The target is a probable F420-dependent enzyme of the PPOX class from the bacterium Nocardiopsis sp. Huas11, and the chain used here may be only one of its domains.

Target sequence: MRGRQKNRRWLCTLRPDGSPHTTPVWFAHLRDRWWISVGARSVKARNAAADPRVSLALQDADAPVVAQGRVTVHHGDFPPDVVAAFQERYDYDIRVPFERQGQDRALMEVGVTRWLLSGTAQ

The binder is a three-helix miniprotein of 88 residues.

Starting binder sequence: SEEEEREYIKKLAKEVLKDAREYAERRGLKPPSREDIESIYRFVERQLKRALKRKGKEVSDFSSEERKELFDKIDFGVFILLDEYDTE

Backbone model:
């Protein structure tokens, strides 16, 4: 039984040299957007600010879905419904630093431009 | 009981920290600092308490499958935190 990877997302952002940087992320899906809470000084936040092209992968699916999209990085004025969604999903107020003092939060809003279905047996 | 919860939190945190160190090494991240370790313990405690509340159970009542699911969820969350700690 392999339920441990349901609803997980891996975000890929582009480093300045064009190489991929792929990390697990906290996410919510609302209003046909993917919302990703990140540390404002994290590598993924800086990558997204410099180049908004991103992809999201759903891990642990037999036919994984990859969404390609463009991110807008919000450094404040987080939508209340998104804040509530993260509170419900993760018991976490994304407006405040989660585990360590000093790193403000940013919120990524991902608009999907292309859906990819991949899997060798598809 | 509170004693069972503390021992379970301790056990989970130890295992998660081992995975965290391995993850950080594979990713070329700095090893978890003392402050990171403290944050990991608080994260584990918070997630366990949430799981107990959602299930309406005590630690002793968790099945092996429930324990594995909880561990995997916490482990994944710690990997998220570690990548966020890397600001260079």
């Amino acid at each position: 039984m392999r339920g441990r990877q349901k609803n997980r997302r891996w975000l890929c952002t582009l480093r300045p040299d064009g190489s991929p940087h792929t990390t697990p992320v906290w996410f919510a899906h609302l209003r046909d957007r993917w919302w990703i809470s990140v540390g404002a000084r994290s590598v993924k936040a800086r990558n997204a600010a410099a180049d908004p092209r991103v992809s999201l992968a759903l891990q642990d699916a037999d036919a994984p879905v990859v969404a390609q999209g463009r991110v807008t990085v919000h450094h404040g004025d987080f939508p209340p419904d998104v804040v509530a969604a993260f509170q419900e999903r993760y018991d976490y107020d994304i407006r405040v630093p989660f585990e360590r003092q000093g790193q403000d939060r940013a919120l990524m809003e991902v608009g999907v431009t292309r859906w990819l279905l991949s899997g060798t047996a598809q | 009981s509170e004693e069972e919860e503390r021992e379970y939190i301790k056990k989970l945190a130890k295992e998660v920290l081992k995975d965290a160190r391995e993850y950080a090494e594979r990713r070329g991240l700095k090893p978890p600092s003392r402050e990171d370790i403290e944050s990991i313990y608080r994260f584990v405690e918070r997630q366990l308490k949430r799981a107990l509340k959602r299930k309406g159970k005590e630690v002793s009542d968790f099945s092996s499958e429930e324990r594995k699911e909880l561990f995997d969820k916490i482990d994944f969350g710690v990997f998220i935190l570690l990548d966020e700690y890397d600001t260079e």

The target's site combines a strand surface, including Trp10, Thr22, Pro24 and Val25, with loops carrying Trp26, Phe98, Glu99 and Arg100. Greasy patches sit among many charges: Arg4, Arg8, Lys44 and Arg105 are positive, while Glu88, Asp91 and Glu99 are negative.

In the starting model, the binder's third helix laid Phe76, Ile80 and Leu81 over the greasy surface, and Glu84 paired with the target's Arg105. Its second helix faced the loops through Phe43 and Arg46, and Arg27 on the first helix reached Thr22. All structures and outcomes here are computed, none measured: each verdict on binding rests on a score from a predicted interface.

Each trial altered the working design, the best found so far.

**Trial 1: position 76**

The substitution was lysine in place of Phe76, on the binder's third helix. It was a far poorer predicted binder, and the working design stayed unchanged. Phe76 had rested on the target's Arg8, Trp10 and Pro24; with lysine, the model gave no trustworthy bound arrangement. A likely reason is that a positive charge suits neither the greasy surface nor the neighboring arginine.

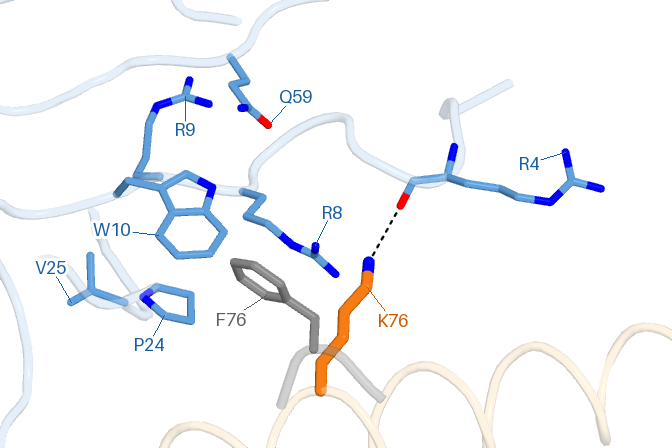
Close-up of lysine in place of Phe76, old side chain gray and new one orange, with target residues including Arg8, Trp10 and Pro24 in blue. In every panel, a dashed line is a polar contact in that particular model; the text follows the consensus of the predictions, so the two can differ.

**Trial 2: position 43**

Methionine replaced Phe43 on the second helix. The substitution was predicted to be harmless, with no real change, and was not carried forward. Phe43 had packed against the target's Phe98, whereas methionine made no lasting contact. Elsewhere, Glu35 and Tyr85 gained contacts with Arg100 and Gln101, while Ser39 lost Glu99. These small exchanges may have offset one another.

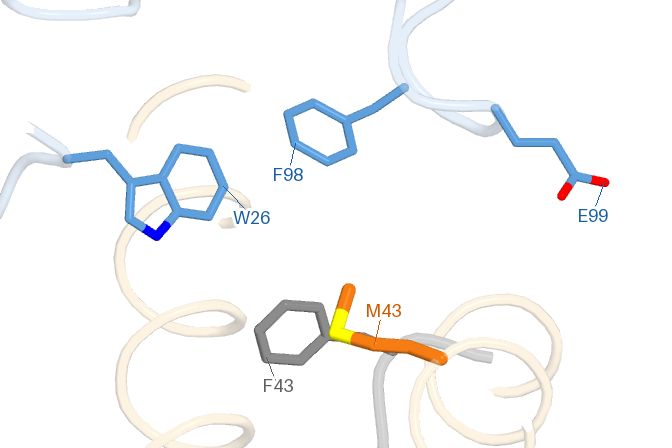
Close-up of methionine in place of Phe43, with the target's Trp26, Phe98 and Glu99.

**Trial 3: positions 73, 80 and 87**

Three substitutions came together: glutamine in place of Lys73, alanine in place of Ile80 and glutamate in place of Thr87. The set was computed to be unfavorable, so none was kept. Gln73 gained a hydrogen bond to the backbone of the target's Arg89, but Ala80 lost Trp26 while keeping Pro24 and Val25. Glu87 made only glancing contacts, including with Arg41 and Arg46, and the binder shifted. Lost greasy contact at position 80 may have contributed, but the trial cannot separate the three.

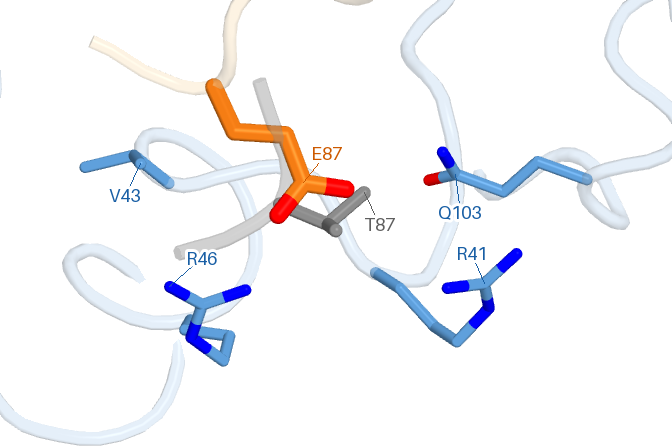
Close-up of glutamate in place of Thr87, with the target's Arg41, Val43, Arg46 and Gln103.

**Trial 4: positions 27, 81 and 84**

This trial combined lysine in place of Arg27, glutamine in place of Leu81 and phenylalanine in place of Glu84. Together they made a far poorer predicted binder, and the earlier design was retained. Lys27 lost the hydrogen bond to Thr22's backbone, Gln81 kept Phe98 but lost Trp26, and Phe84 packed on Arg100 instead of pairing with Arg105. The binder moved, and new contacts from Asp83 and Asp86 did not rescue the score. Losing Glu84's negative charge beside an arginine is one plausible cause among several.

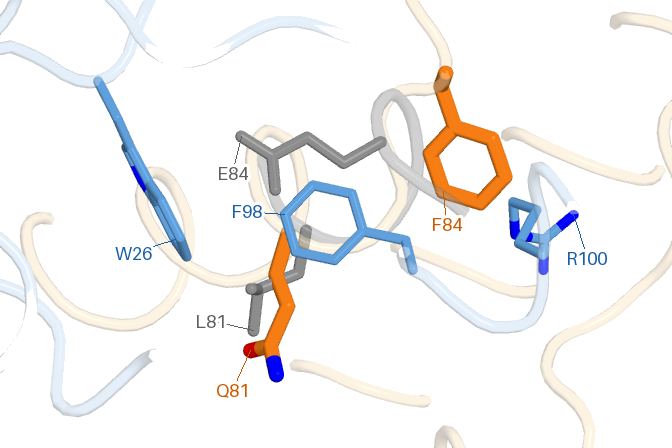
Close-up of glutamine in place of Leu81 and phenylalanine in place of Glu84, the old binder laid onto the new pose, with the target's Trp26, Phe98 and Arg100.

**Trial 5: position 86**

Glutamate replaced Asp86, in the tail after the third helix. The predicted outcome was essentially level, and the working design kept its aspartate. Asp86 had only brushed the target's Ser42 and Val43; Glu86 packed on Val43, while Ser39 lost Glu99. Both side chains are acidic, which may be why so little changed.

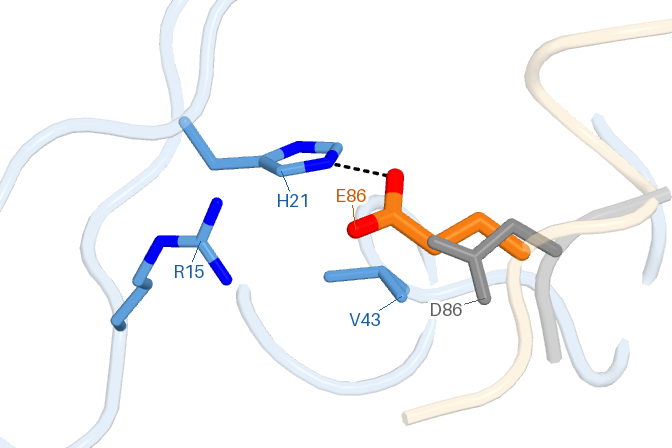
Close-up of glutamate in place of Asp86, with the target's Arg15, His21 and Val43.

**Trial 6: position 88**

Leucine took the place of Glu88, the binder's last residue. It was predicted to be harmful, and glutamate was retained. Both residues made the same faint contacts with the target's Val43 and Arg46. The contacts therefore do not explain the loss, though removing a negative charge near an arginine may have mattered.

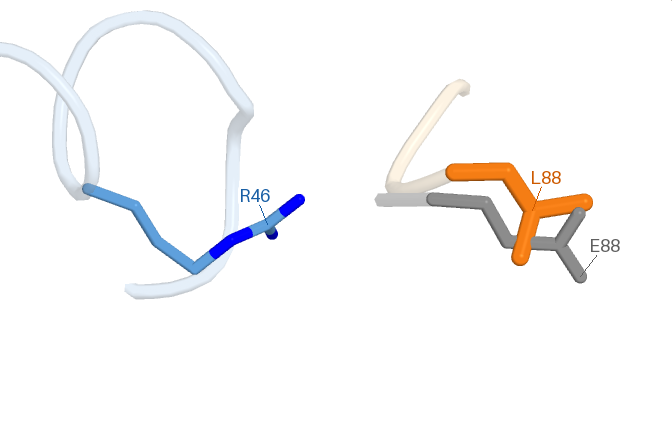
Close-up of leucine in place of Glu88, with the target's Arg46.

**Trial 7: position 80**

Here alanine in place of Ile80 was tested alone. The variant was a poorer predicted binder, and isoleucine stayed. Ile80 had packed on the target's Pro24, Val25 and Trp26; Ala80 only grazed Arg105. The binder shifted, and Phe76 lost Arg8 and Pro24, despite new salt bridges from Asp19 and Asp75 to Arg8. The smaller side chain probably left too little greasy surface to hold the helix in place.

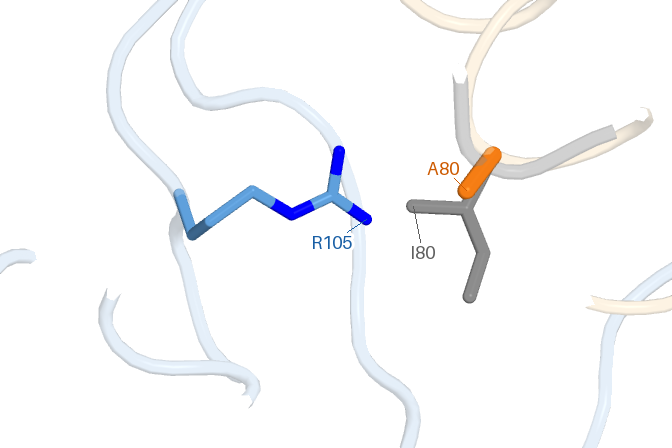
Close-up of alanine in place of Ile80, the old binder laid onto the new pose, with the target's Arg105.

**Trial 8: positions 42, 83 and 84**

The substitutions were glutamate in place of Arg42, serine in place of Asp83 and alanine in place of Glu84. As a group they were computed to be unfavorable, and all three were dropped. Glu42 lost a slight contact with the target's Glu99, and Ser83 exchanged packing on Thr23 for a backbone hydrogen bond to Lys44. Ala84 kept backbone hydrogen bonding but lost the salt bridge with Arg105. Fewer well-matched charges may explain the result, though no single change can be blamed.

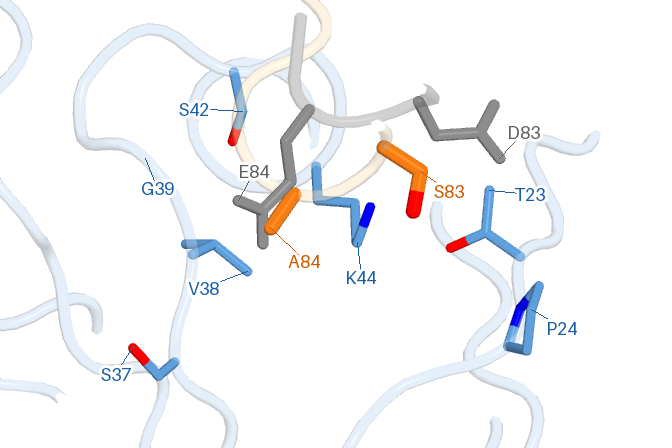
Close-up of serine in place of Asp83 and alanine in place of Glu84, with target residues including Thr23, Val38, Gly39 and Lys44.

**Trial 9: position 43**

Leucine was placed at position 43 instead of Phe43. This was predicted to be harmful, so phenylalanine remained. Leu43 barely met the target's Phe98, the binder shifted, and Phe76 and Ile80 both lost Pro24. Yet methionine had also lost the Phe98 contact without a penalty. The wider shift, rather than that contact alone, may account for the difference.

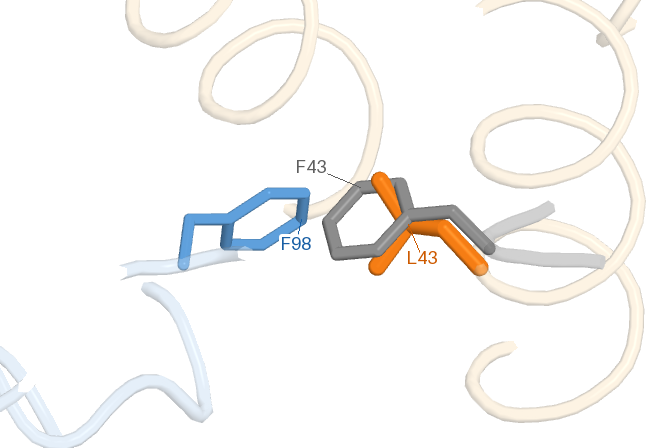
Close-up of leucine in place of Phe43, the old binder laid onto the new pose, with the target's Phe98.

**Trial 10: positions 27, 85 and 87**

Threonine in place of Arg27, aspartate in place of Tyr85 and tryptophan in place of Thr87 were tried together. The result was a far poorer predicted binder, leaving the working design as before. Previously, Arg27 held Thr22's backbone, Tyr85 packed on Arg100, and Thr87 touched Arg41 and Arg46. No reliable docking emerged for the variant. Threonine is too short to replace arginine's reach, which may have contributed, but the three effects cannot be untangled.

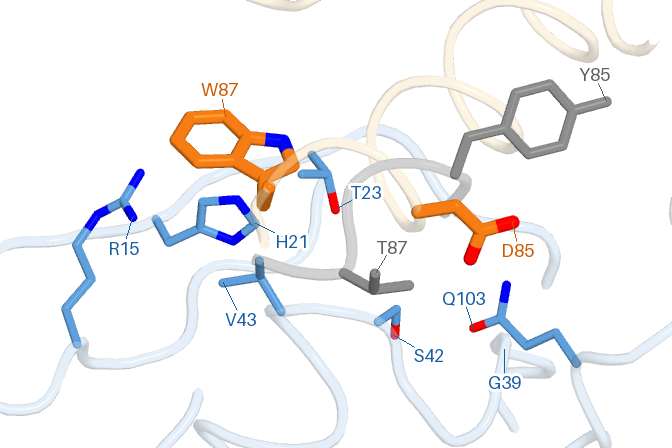
Close-up of aspartate in place of Tyr85 and tryptophan in place of Thr87, the variant laid onto the earlier design's pose, with target residues including Thr23, Gly39, Val43 and Gln103.

**Trial 11: position 80**

Proline replaced Ile80 in the third helix. It was computed to be strongly unfavorable, and isoleucine was kept. The original packing on the target's Pro24, Val25 and Trp26 gave way to a model without a dependable interface. Proline commonly disrupts helices, so damage to the helix itself is a likely cause.

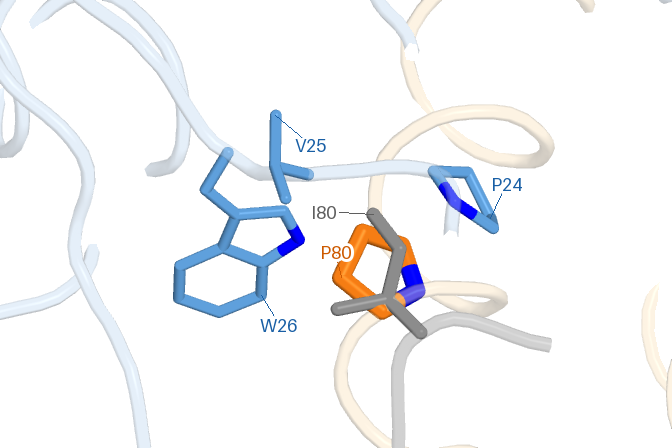
Close-up of proline in place of Ile80, with the target's Pro24, Val25 and Trp26.

**Trial 12: positions 39, 68 and 72**

Alanine in place of Ser39 was combined with proline in place of both Lys68 and Asp72. The combination was predicted to be severely harmful and was set aside. Ser39 had packed on the target's Glu99, Asp72 had lightly touched Arg8, and Lys68 had made no steady contact. The bound arrangement could no longer be modelled with confidence. Two prolines within the third helix offer a plausible reason, although alanine's share is unknown.

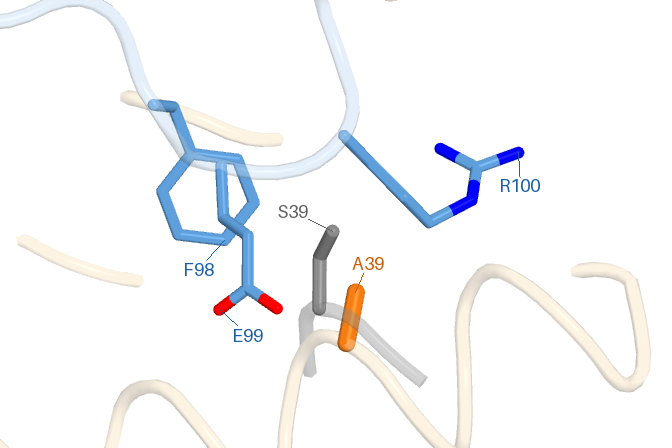
Close-up of alanine in place of Ser39, with the target's Phe98, Glu99 and Arg100.

**Trial 13: positions 43, 72 and 81**

The trio was tyrosine in place of Phe43, lysine in place of Asp72 and alanine in place of Leu81. It was a poorer predicted binder, and the working design did not change. Tyr43 still packed on the target's Phe98, Lys72 moved onto Arg2, and Ala81 kept Phe98 but lost Trp26. Phe76 gained Trp26. The like charges of Lys72 and Arg2 may have hurt, but so may the smaller residue at 81.

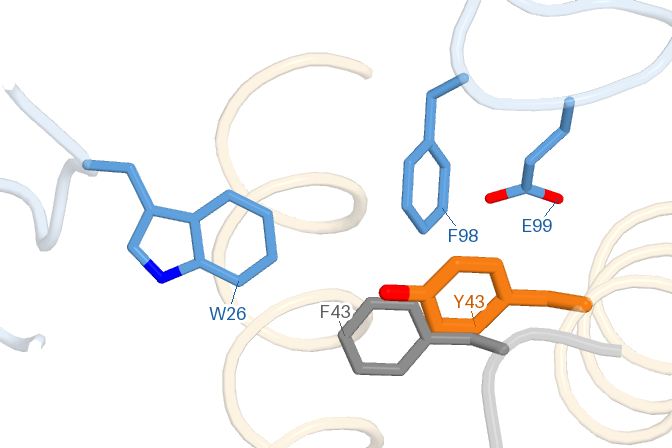
Close-up of tyrosine in place of Phe43, with the target's Trp26, Phe98 and Glu99.

**Trial 14: position 76**

Tryptophan went in place of Phe76. It was a better predicted binder and became the working design. Trp76 kept the contacts with the target's Arg8, Trp10 and Pro24, added Arg9, and formed side-chain hydrogen bonds to the backbones of Arg9 and Val25. Leu81 lost Trp26 and Thr87 lost Arg41. A larger aromatic side chain that can also hydrogen-bond probably suited this mixed surface.

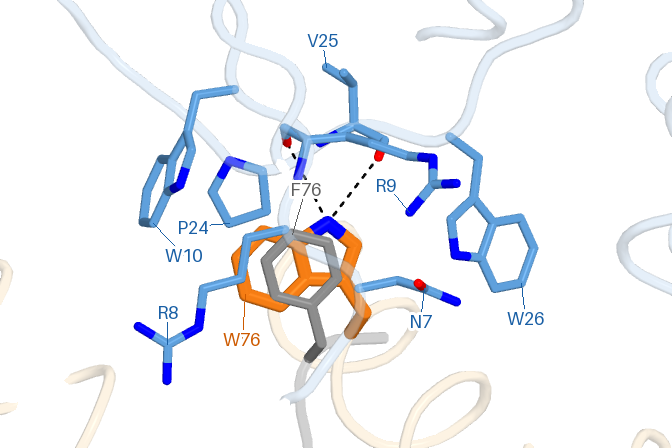
Close-up of tryptophan in place of Phe76, with target residues including Arg8, Arg9, Trp10, Pro24 and Val25.

**Trial 15: position 81**

Tyrosine in place of Leu81 was added to the tryptophan design. The substitution was predicted to be helpful and was carried forward. Leu81 had packed on the target's Phe98; Tyr81 did so too, and also packed on and hydrogen-bonded with Arg100. Glu35 and Asp36 gained salt bridges with that arginine, while Trp76 lost its hydrogen bond to Arg9. Tyrosine's pairing of an aromatic ring with a polar group may explain the gain.

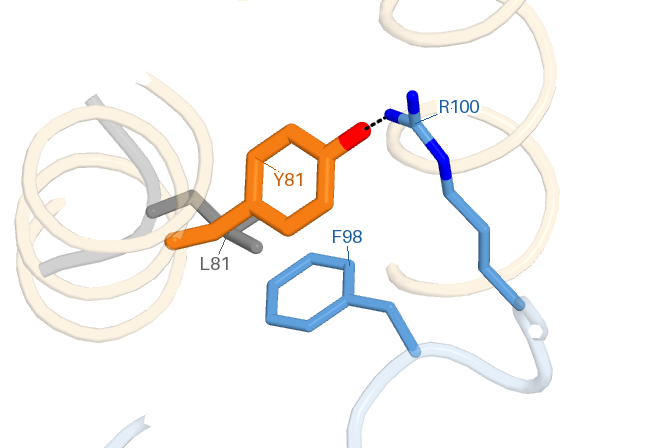
Close-up of tyrosine in place of Leu81, with the target's Phe98 and Arg100.

**Trial 16: positions 23, 46 and 85**

Valine in place of Tyr23, tyrosine in place of Arg46 and leucine in place of Tyr85 were introduced together. The set was computed to be favorable, and all three joined the working design. Val23 lost Pro24, and Leu85 kept only a faint touch on Gln101. Tyr46 gave up its salt bridge with the target's Glu99 but hydrogen-bonded with Gln87 and packed on Asp91. Arg42 now paired with Glu99, and Arg54 with Glu88. This regained charge pairing may have helped, but the three substitutions cannot be ranked.

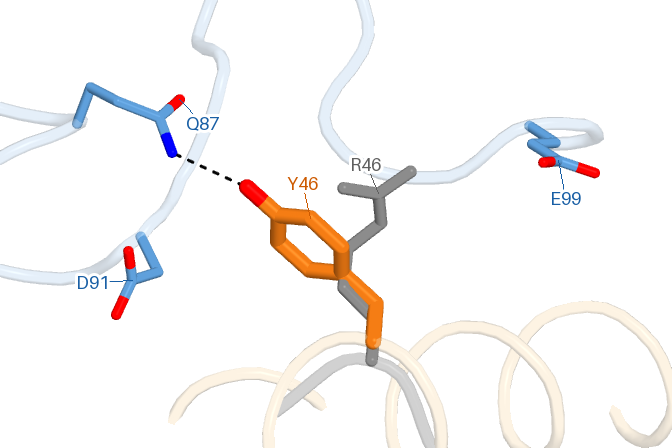
Close-up of tyrosine in place of Arg46, with the target's Gln87, Asp91 and Glu99.

**Trial 17: position 81**

Isoleucine replaced Tyr81. The change made a far poorer predicted binder, so tyrosine stayed. Ile81 still packed on the target's Phe98 but lost Gln101. Farther away, Arg27 lost Thr22, Arg42 lost its salt bridge with Glu99, and Tyr46 lost Gln87. Isoleucine lacks both an aromatic ring and a polar group, which may matter here, though the local change looks small beside the drop.

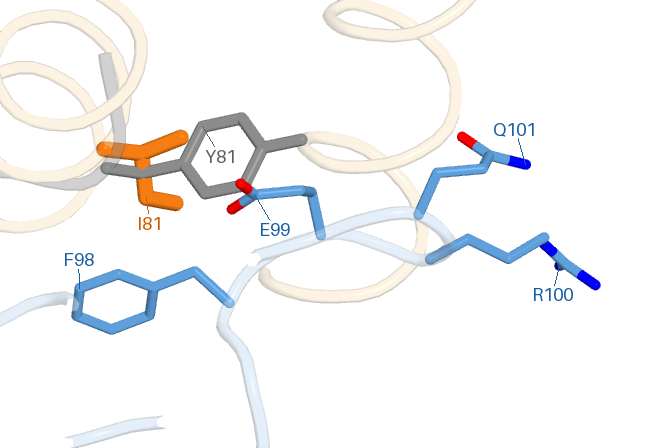
Close-up of isoleucine in place of Tyr81, with the target's Phe98, Glu99, Arg100 and Gln101.

**Trial 18: positions 47, 79 and 85**

Asparagine in place of Gln47, valine in place of Phe79 and tryptophan in place of Leu85 formed one set. It was predicted to be strongly harmful, and none was adopted. Gln47 had hydrogen-bonded to the backbones of the target's Tyr90 and Asp91, and Phe79 had packed on Trp10 and Pro24; Leu85 had only skimmed Gln101. The variant had no convincing modelled interface. Valine's smaller greasy surface is one possible factor, with the others unresolved.

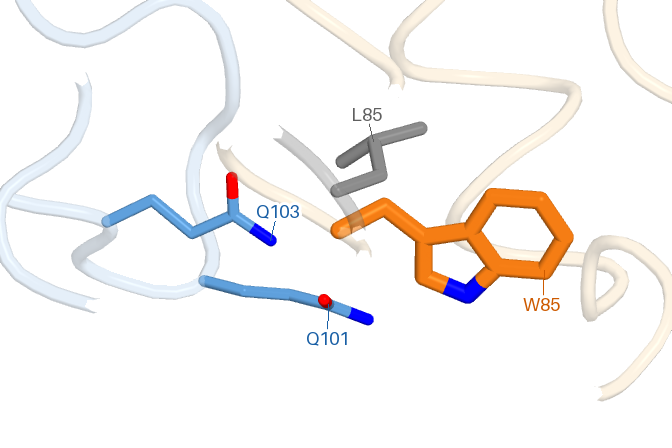
Close-up of tryptophan in place of Leu85, with the target's Gln101 and Gln103.

**Trial 19: position 27**

Glutamine replaced Arg27 on the first helix. It was computed to be highly unfavorable, and arginine was retained. The hydrogen bond to the backbone of the target's Thr22 disappeared. Tyr46 also lost Gln87 and Asp91, and Arg54 lost its bond to Gln87's backbone. Glutamine is shorter and uncharged, so it probably could not replace arginine's reach.

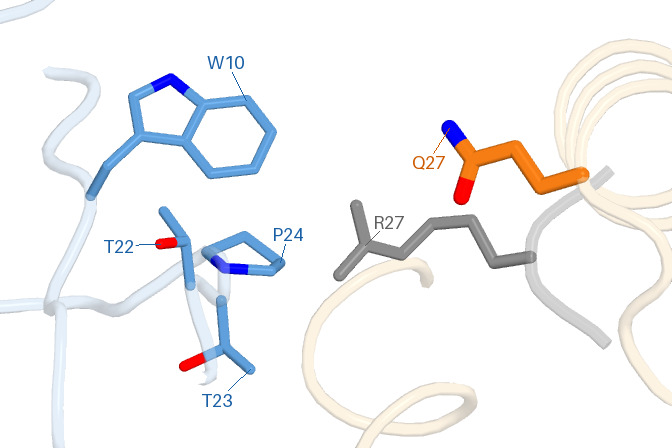
Close-up of glutamine in place of Arg27, with the target's Trp10, Thr22, Thr23 and Pro24.

**The final design and its lessons**

The overall best was the design from trial 16, a far better predicted binder than the start. It carried Val23, Tyr46, Trp76, Tyr81 and Leu85.

Final binder sequence: SEEEEREYIKKLAKEVLKDAREVAERRGLKPPSREDIESIYRFVEYQLKRALKRKGKEVSDFSSEERKELFDKIDWGVFIYLDELDTE

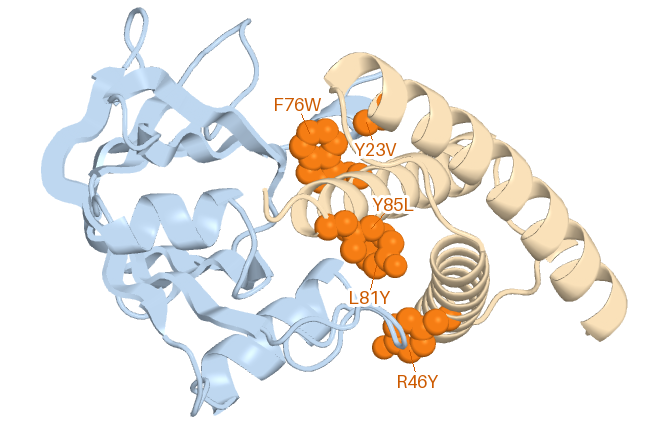
The whole final complex, target pale blue and binder pale orange, with side chains that differ from the start shown as orange spheres.

The predictions favor a greasy, partly aromatic third helix against this target. Position 76 wants a large aromatic: tryptophan improved on phenylalanine, and lysine failed badly. Position 80 wants isoleucine's bulk, since alanine alone was harmful and proline much worse. At 81, tyrosine was favored over leucine in one design and over isoleucine in a later one.

Arginine at 27 appears important for reaching Thr22; glutamine alone was very harmful, and lysine and threonine appeared only in losing sets. Position 43 is less settled: methionine was neutral, leucine harmful, and tyrosine untested alone.

Charges should complement the target. In the final model, Glu84 pairs with Arg105, and Asp72 and Asp75 with Arg8, while Arg42 pairs with Glu99 and Arg54 with Glu88 and Asp91. Replacements at 42, 72 and 84 came only in losing groups, so their separate costs remain unknown. Tyrosine at 46 is promising, but its benefit was never isolated.

The predictions advise against lysine at 76, a small residue at 80 and proline within the third helix, with the clearest proline evidence at 80. They also favor keeping the acidic residue at 88, even though its contacts do not show why.